The binder covers a mostly helical face of a bacterial HPt domain-containing protein. Leucine, isoleucine and valine side chains make up a nonpolar stretch of this surface, with histidines, an asparagine and charged residues around it. The binder, a 65-residue minibinder, meets it with two helices and the loop that joins them. Every structure and every effect on binding described here is computed, and none has been measured.

Target sequence: MIMEEQKTFDYEKFLKHVLNKTDLAAEIMHIFFEDINSFTQSLVRAVETEDFALLRKTAHRLKGSSLNVCAGKLSELFLRLEGIGKTNSVEGATELIGEIFGELENFKQEVRNSNIIDN

Starting binder sequence: NMTRKQKKERVAELYENKEILTPFKAHLEASDYPDEKLNKRLIKHNTQALKDGAKEIKQLEKELA

Here is the predicted structure of the unmutated complex.
Amino acid sequence: MIMEEQKTFDYEKFLKHVLNKTDLAAEIMHIFFEDINSFTQSLVRAVETEDFALLRKTAHRLKGSSLNVCAGKLSELFLRLEGIGKTNSVEGATELIGEIFGELENFKQEVRNSNIIDN
Amino acid sequence: NMTRKQKKERVAELYENKEILTPFKAHLEASDYPDEKLNKRLIKHNTQALKDGAKEIKQLEKELA
């Protein structure tokens, strides 16, 4: 991942990764949104219960998923969240999760604007 | 059906696809979560696309020889 300039959604790179197959692009994006919806509750629960290992592992997983759909800004935020979990602490995690939810809305908007998913 | 020019353009496209997908496939295969639905679907696409591309390159390069 390039650290110099992270994009909300690198549409061109994503399309190249699926060789411009728009049906596949939509399928991949639906799977991503299913995964992110499934795991965001785990992040909140991990902070509430001070479960550092769950926080670290869930953030690591979502960092990887975000990279796979070319969501560079989301991936960077999940990398930072993983770093918090590695310190055996949840300090600052609530604020960072708020940033992640905001960026997820930005990502969703860019995906909508790209017409990969008509919803 | 393809002209010689079209065959050369297709070969260039297939090599570009190989350059894009090869490191991406390696990244996917190195995942700590290779059984995730997203990861599996992308690996399936990448594996098939690289395999088909290699066959098409071989055939087109024969035709261009």
């Amino acid at each position: 991942m390039i650290m110099e300039e992270q994009k909300t959604f690198d549409y061109e790179k994503f399309l190249k990764h699926v060789l411009n197959k728009t049906d596949l692009a939509a399928e991949i994006m639906h799977i991503f949104f299913e995964d992110i919806n499934s795991f965001t509750q785990s992040l909140v629960r991990a902070v509430e219960t001070e479960d550092f290992a769950l926080l670290r592992k869930t953030a690591h997983r979502l960092k990887g998923s975000s990279l796979n759909v070319c969501a560079g800004k989301l991936s960077e935020l999940f990398l930072r969240l993983e770093g918090i979990g590695k310190t055996n602490s949840v300090e600052g995690a609530t604020e960072l999760i708020g940033e992640i939810f905001g960026e997820l809305e930005n990502f969703k908007q860019e995906v909508r604007n790209s017409n990969i998913i008509d919803n | 059906n393809m002209t010689r020019k079209q065959k050369k353009e297709r070969v260039a496209e297939l090599y570009e696809n190989k350059e894009i997908l090869t490191p991406f496939k390696a990244h996917l295969e190195a995942s700590d979560y290779p059984d995730e639905k997203l990861n599996k679907r992308l690996i399936k696409h990448n594996t098939q696309a690289l395999k088909d591309g290699a066959k098409e390159i071989k055939q087109l390069e024969k035709e261009l020889a």

Each round makes one mutation in the running best, which at the outset is the starting design. Mutations are always on the binder.

## Round 1: N46L

N46, in the binder's second helix, only grazes the target's H17. With the running best as the baseline, N46L sharply lowers predicted affinity for the target.

The leucine packs against target L19, but the binder shifts. Its N17 leaves L19, and its loop residues D32 and Y33 let go of target H60. New contacts form elsewhere, yet they apparently fail to repay the loss of the original seating.

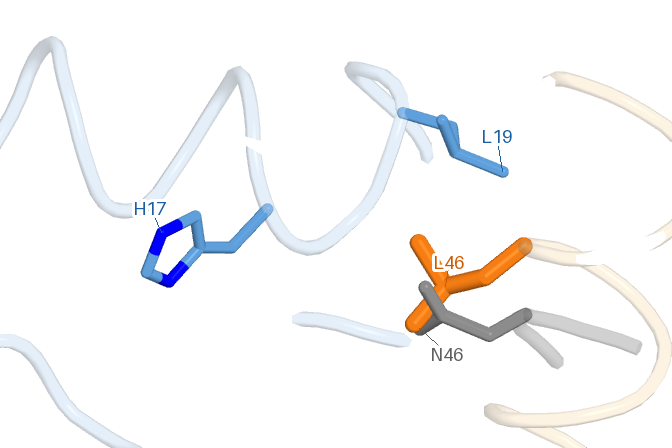
N46L beside target H17 and L19, with the old side chain in gray, the new one in orange and target residues in blue. Throughout, dashed lines are the polar contacts of just the one model drawn; the discussion ignores those that don't recur across predictions.

## Round 2: L28Y

L28, in the binder's first helix, lightly brushes target N68. With L28Y on the binder, modelled binding is down against the running best.

The tyrosine donates or accepts a hydrogen bond at target H17, while binder H45 loses touch with target K21. An added hydrogen bond is no guarantee of a gain, perhaps because the group that makes it must first shed water.

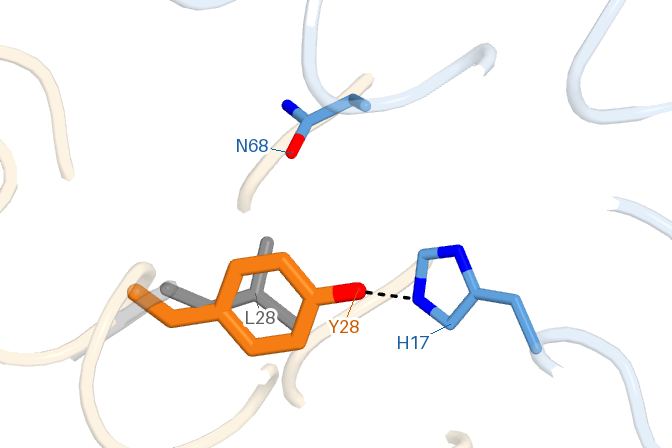
L28Y with target H17 and N68.

## Round 3: L38F

L38, in the second helix, nestles among target I28, I31, F32 and S65. If L38F is tested, the prediction is that it should come out far behind the running best.

The ring lies against target L24, E27, I28 and I31, away from F32 and S65. Binder R41 stops packing on target E27, and binder K37 loses its salt bridge to target E34. The site seems to suit a branched aliphatic side chain better than a broad, rigid ring.

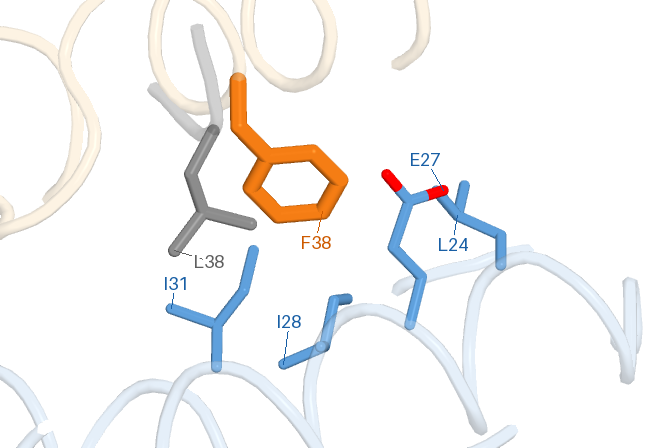
L38F with target L24, E27, I28 and I31, the old binder laid onto the new pose.

## Round 4: K37N

Binder K37 rests on target I31 and forms a salt bridge with target E34. After K37N, computed binding of the target deteriorates severely.

Asparagine hardly reaches I31 and has no charge to offer E34. Farther along the helix, binder H45 also loses target V18 and K21. Lysine probably serves twice here, with its methylene chain covering a nonpolar residue and its amine meeting an acid.

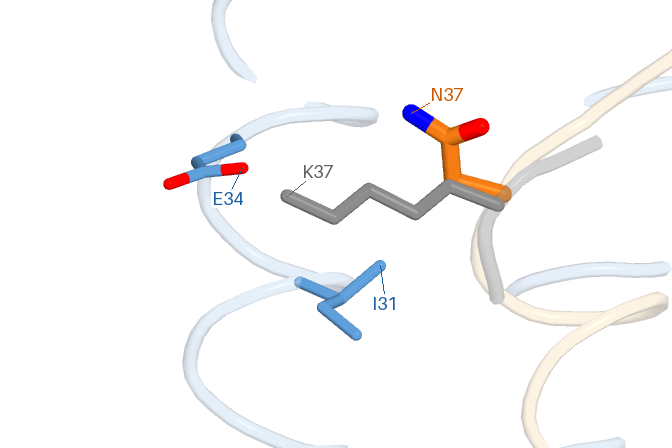
K37N with target I31 and E34.

## Round 5: L21I

L21, in the binder's first helix, packs against target H17 and L19. Taking the running best as the baseline, L21I is predicted to lower affinity steeply.

Isoleucine keeps L19 but loses H17. The two side chains are isomers, so shape is the likely issue: isoleucine branches next to the backbone and appears unable to span both target residues.

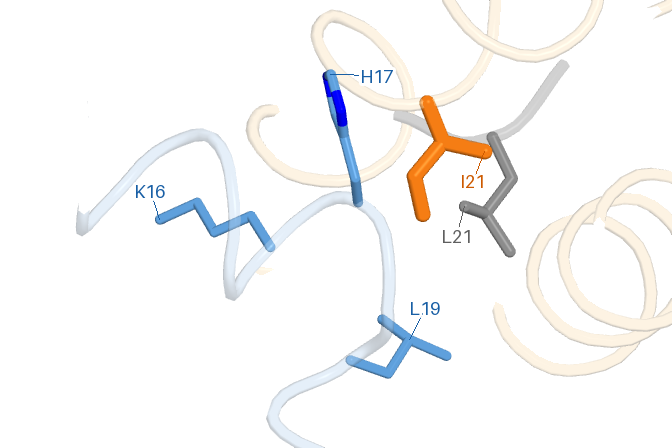
L21I with target K16, H17 and L19.

## Round 6: E36G

E36, in the binder's loop, packs against target R61 and forms a salt bridge with it, while also lying near the like charge of target D35. With E36G on the binder, predicted binding is about flat against the running best.

Glycine makes no lasting contact with the target, and binder Y33 slips off target H60. An attraction and a repulsion disappear together, and the two may roughly cancel.

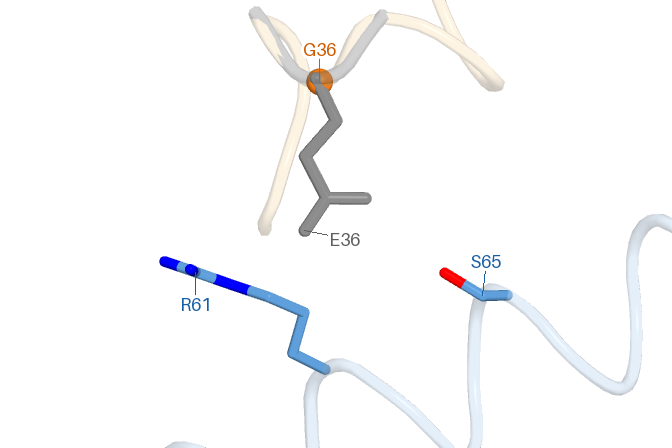
E36G with target R61 and S65.

## Round 7: L28D

Binder L28 has only its faint contact with target N68. If L28D is tested, it is expected to come out behind the running best.

Aspartate merely skims target H17 and N68. Binder H27 loses its hydrogen bond to N68, and binder L38 and R41 lose their packing on target F32 and I31, respectively. The charge finds no firm partner, and the substitution seems to unsettle contacts beyond its own position.

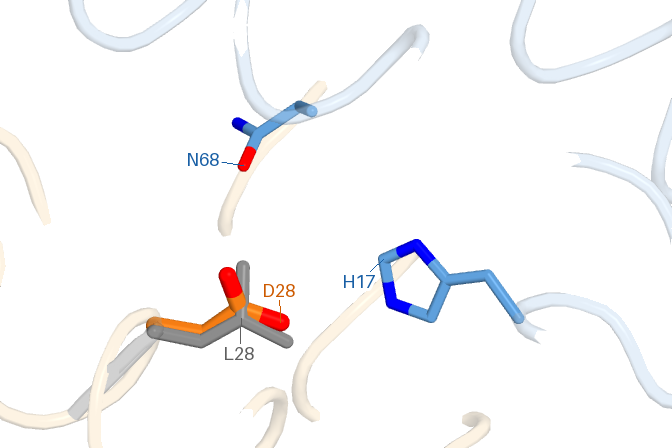
L28D with target H17 and N68.

## Round 8: H45F

H45, in the binder's second helix, sits against target V18, L19, K21 and L24. After H45F, modelled binding of the target improves, and this design becomes the running best.

Phenylalanine touches the same residues, so the gain probably lies in the quality of the contact. This patch is largely hydrocarbon, as is the stem of K21. A phenyl ring can cover it without burying the polar nitrogens of histidine.

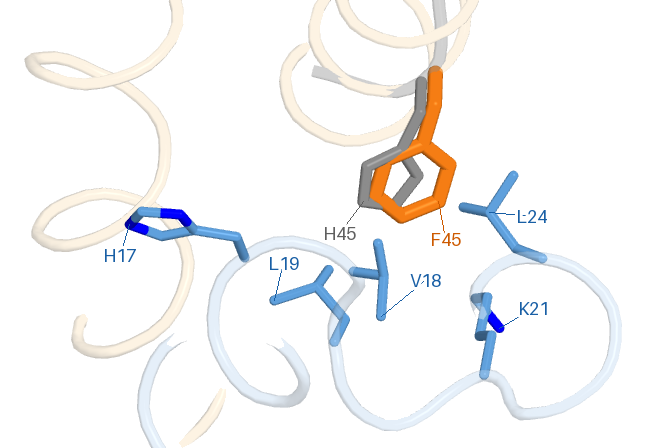
H45F with target H17, V18, L19, K21 and L24.

## Round 9: L42K

Binder L42, about a helical turn from F45, packs against target I28 and N68. With the running best, now carrying H45F, as the baseline, L42K greatly lowers predicted affinity.

Lysine keeps both contacts and adds a hydrogen bond to the backbone of N68. Although the contacts look richer, a charged amine now sits in largely nonpolar surroundings with no acid paired to it. The cost of removing its water probably exceeds the value of the new bond.

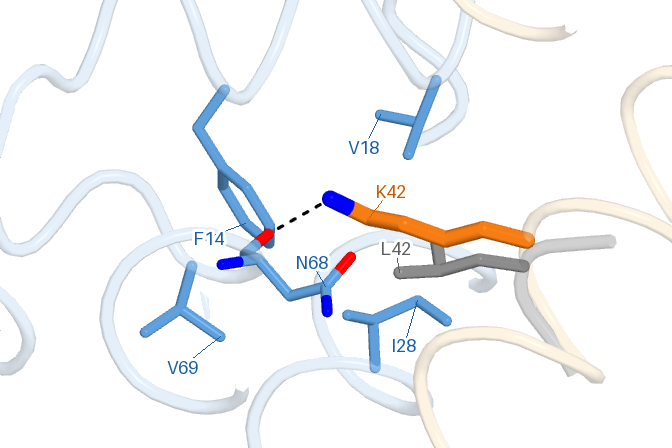
L42K with target F14, V18, I28, N68 and V69.

## Round 10: L28F

In the running best, binder L28 still just grazes target N68. With L28F on the binder, computed binding is far down against the running best.

Phenylalanine packs more fully on N68, and no other contact changes appreciably. The contacts do not explain so large a drop.

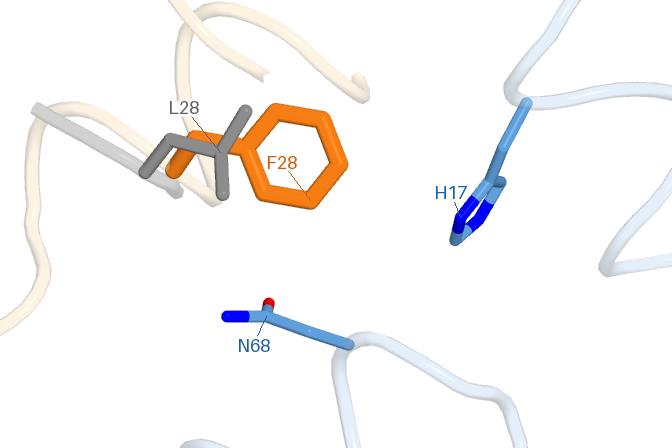
L28F with target H17 and N68.

## Round 11: L38F

Binder L38 lies among target I28, I31, F32 and S65, this time in the design that carries F45. If L38F is tested here, the model says it should come out a long way behind the running best.

The ring keeps I28, I31 and F32 and trades S65 for N68 and V69, while binder R41 moves from target I31 to L24. Phenylalanine has now settled in two different ways with a similar penalty, which strengthens the inference that the site favors the size and shape of leucine.

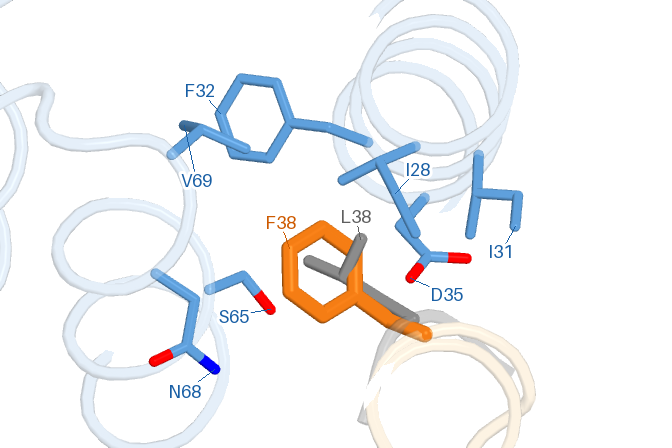
L38F with target I28, I31, F32, D35, S65, N68 and V69.

## Round 12: F45L

Binder F45 covers target V18, L19, K21 and L24. After F45L, predicted binding of the target deteriorates.

Leucine reaches only L19 and K21. The binder also shifts, so that its N17 leaves target L19 and its loop loses its hold on target H60. Being nonpolar is apparently not enough at this position. Both histidine and phenylalanine span the whole patch, which suggests that the breadth of a ring matters too.

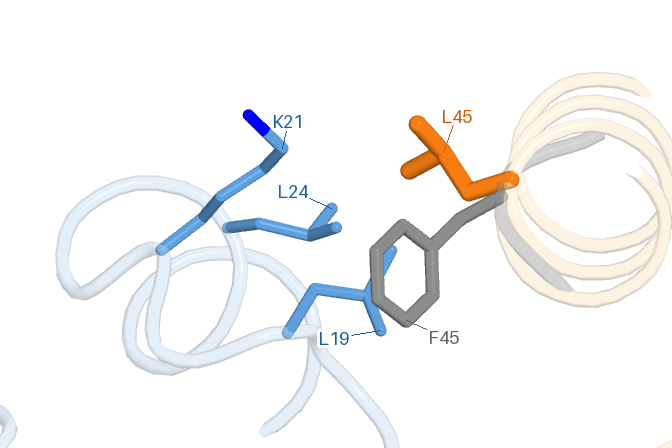
F45L with target L19, K21 and L24, the old binder laid onto the new pose.

## Round 13: N39S

N39, in the binder's second helix, makes only marginal contact with target N68. Measured against the running best in the model, N39S keeps predicted affinity roughly at baseline.

Serine touches N68 just as lightly, and small gains in packing by binder D32 and R41 bring no clear benefit. One small polar residue seems able to stand in for another here. The running best keeps N39.

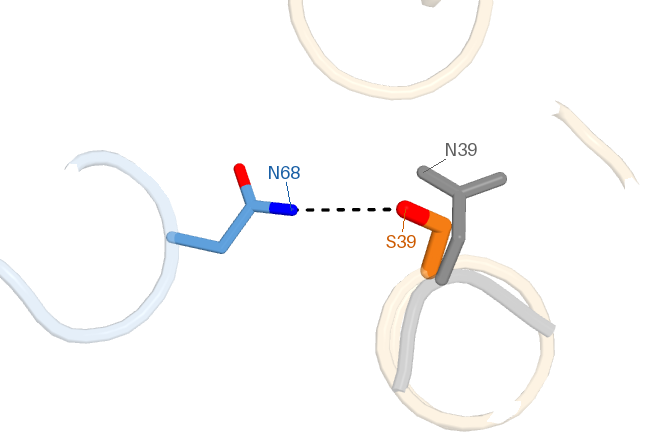
N39S with target N68.

## Round 14: N17L

N17, in the binder's first helix, rests against target L19. With N17L on the binder, expected binding is down against the running best.

Leucine packs on target K16 as well as L19, and binder E16 gains a salt bridge to K16. However, binder L21 loses L19 and binder Y33 loses target H60. The new leucine may compete with L21 for the same target side chain, displacing a useful contact as it makes its own.

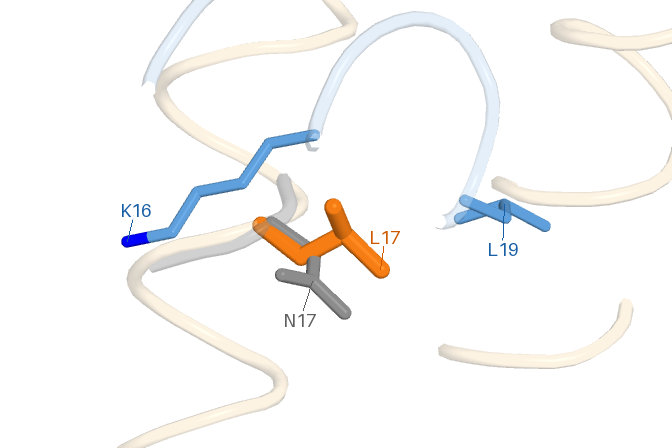
N17L with target K16 and L19, the old binder laid onto the new pose.

## Round 15: F24N

Binder F24, in the first helix, packs against target H17. If F24N is tested, it is predicted to come out about level with the running best.

Asparagine scarcely touches H17, and the rest of the interface holds. The ring's contact therefore seems to contribute little, despite its size. With no clear gain from the mutation, F24 stays.

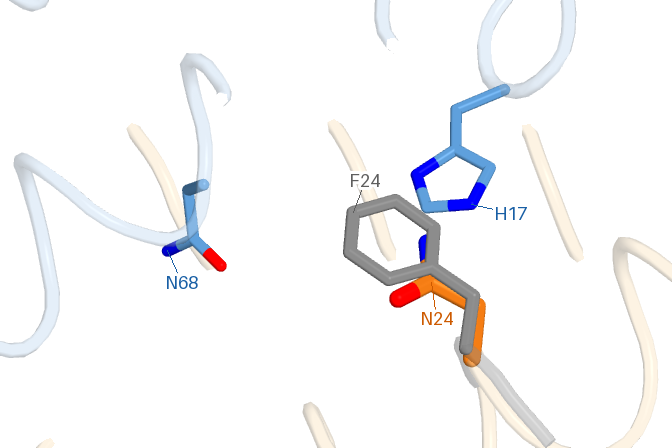
F24N with target H17 and N68.

## Round 16: L28W

Binder L28 remains in glancing contact with target N68. After L28W, modelled binding of the target deteriorates markedly.

Tryptophan both packs on N68 and hydrogen-bonds to it, and binder L38 reaches N68 too. These added contacts do not account for the loss. Since large and small replacements alike have fared poorly, leucine may matter for the binder's own helix and packing more than for touching the target.

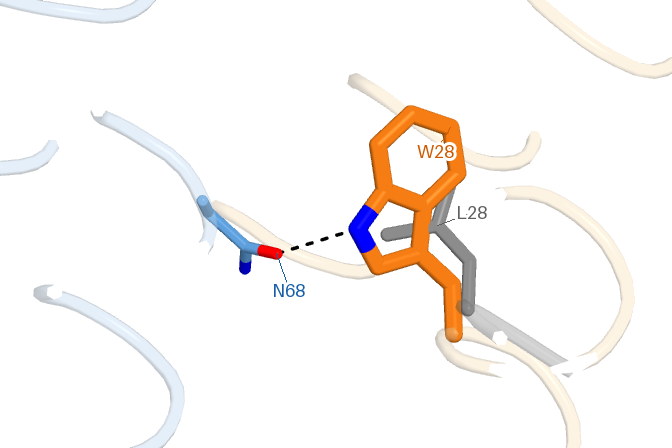
L28W with target N68.

## Round 17: E36D

Binder E36 leans on target R61 and pairs with its charge, with the acidic target D35 close by. With the running best as the baseline, E36D raises predicted affinity. It joins H45F in the new running best.

Aspartate, shorter by one methylene, gives up the packing on R61 but keeps the salt bridge, and it no longer lies close to D35. This fits the neutral result for glycine, which removed attraction and repulsion together. Aspartate appears to shed the repulsion while keeping the attraction.

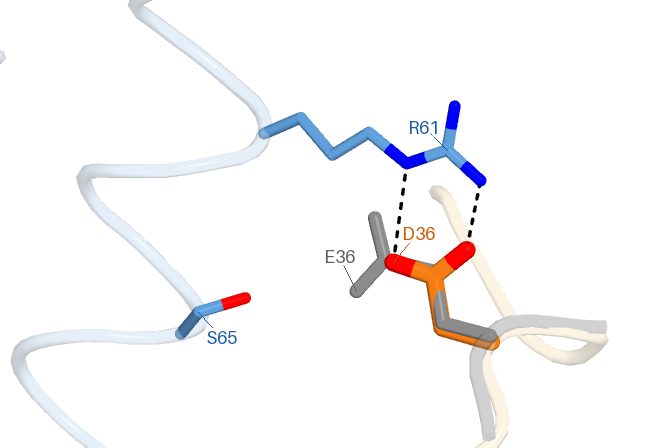
E36D with target R61 and S65.

## Round 18: L28Y

Binder L28 barely meets target N68 in the design that now carries both F45 and D36. With L28Y on this binder, predicted binding is far down against the running best.

Tyrosine again hydrogen-bonds to target H17 and this time also packs on N68. Meanwhile, binder L21 loses H17 and binder Y33 loses target K57. As with the other replacements for L28, whatever is gained locally seems worth less than the fit that leucine allows.

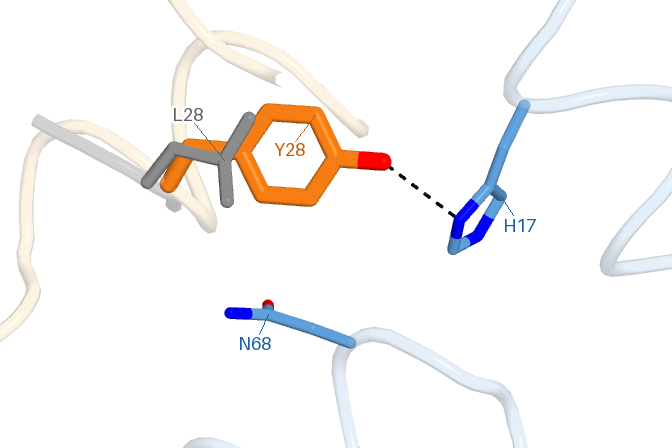
L28Y with target H17 and N68.

## Round 19: L21W

Binder L21 spans target H17 and L19. If L21W is tested, the computation indicates that it should come out far behind the running best.

Tryptophan keeps L19 and hydrogen-bonds to the backbone of target K16, but it loses H17. Binder I20 comes off K16, binder N39 loses a hydrogen bond to target N68 that it makes in the running best, and binder D36 moves near target D35. Isoleucine also lost H17, so leucine's ability to reach both residues is a plausible common explanation.

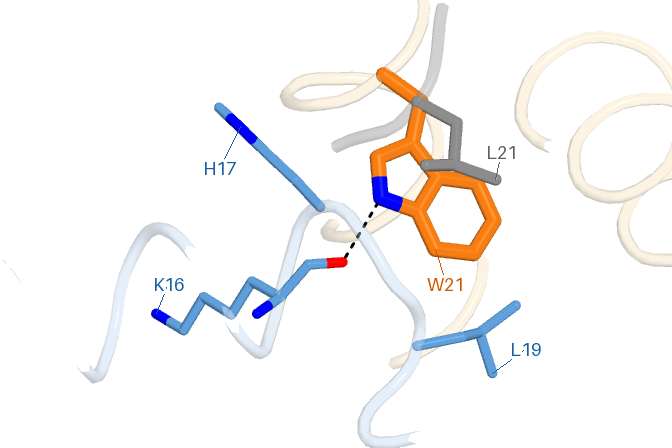
L21W with target K16, H17 and L19.

## What the target favors

The best design overall is the starting binder with E36D/H45F. Its predicted binding is far better than that of the start, and its interface is modelled with confidence.

Final binder sequence: NMTRKQKKERVAELYENKEILTPFKAHLEASDYPDDKLNKRLIKFNTQALKDGAKEIKQLEKELA

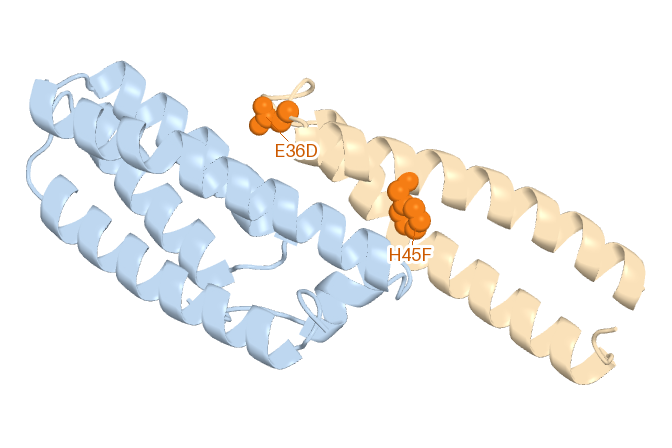
The whole final complex, with the target in pale blue, the binder in pale orange and the side chains that differ from the start as orange spheres.

The predictions favor closely fitted nonpolar side chains along the binder's second helix: leucine at 38 against target I28 and I31, leucine at 42 against I28 and N68, and phenylalanine at 45 across V18, L19, K21 and L24. On the first helix they favor leucine at 21, spanning target H17 and L19, and leucine at 28, even though it hardly touches the target.

Among the charged positions, they favor aspartate at binder 36, which reaches target R61 while staying clear of D35. Lysine is preferred to asparagine at 37, where it covers target I31, although its salt bridge to E34 is absent from the final model. Binder R41 pairs with target E27, H27 bonds to target N68, and D32 and Y33 hold target H60, but none of these was mutated, so their individual worth is untested. Binder positions 24 and 39 each tolerate the small polar replacement tried.

The predictions disfavor bulky aromatics at binder 21, 28 and 38, isoleucine at 21, unpaired charges at 28 and 42, and leucine at 17, 45 or 46. On this surface, they reward refining the chemistry of an existing contact over reaching for a new one.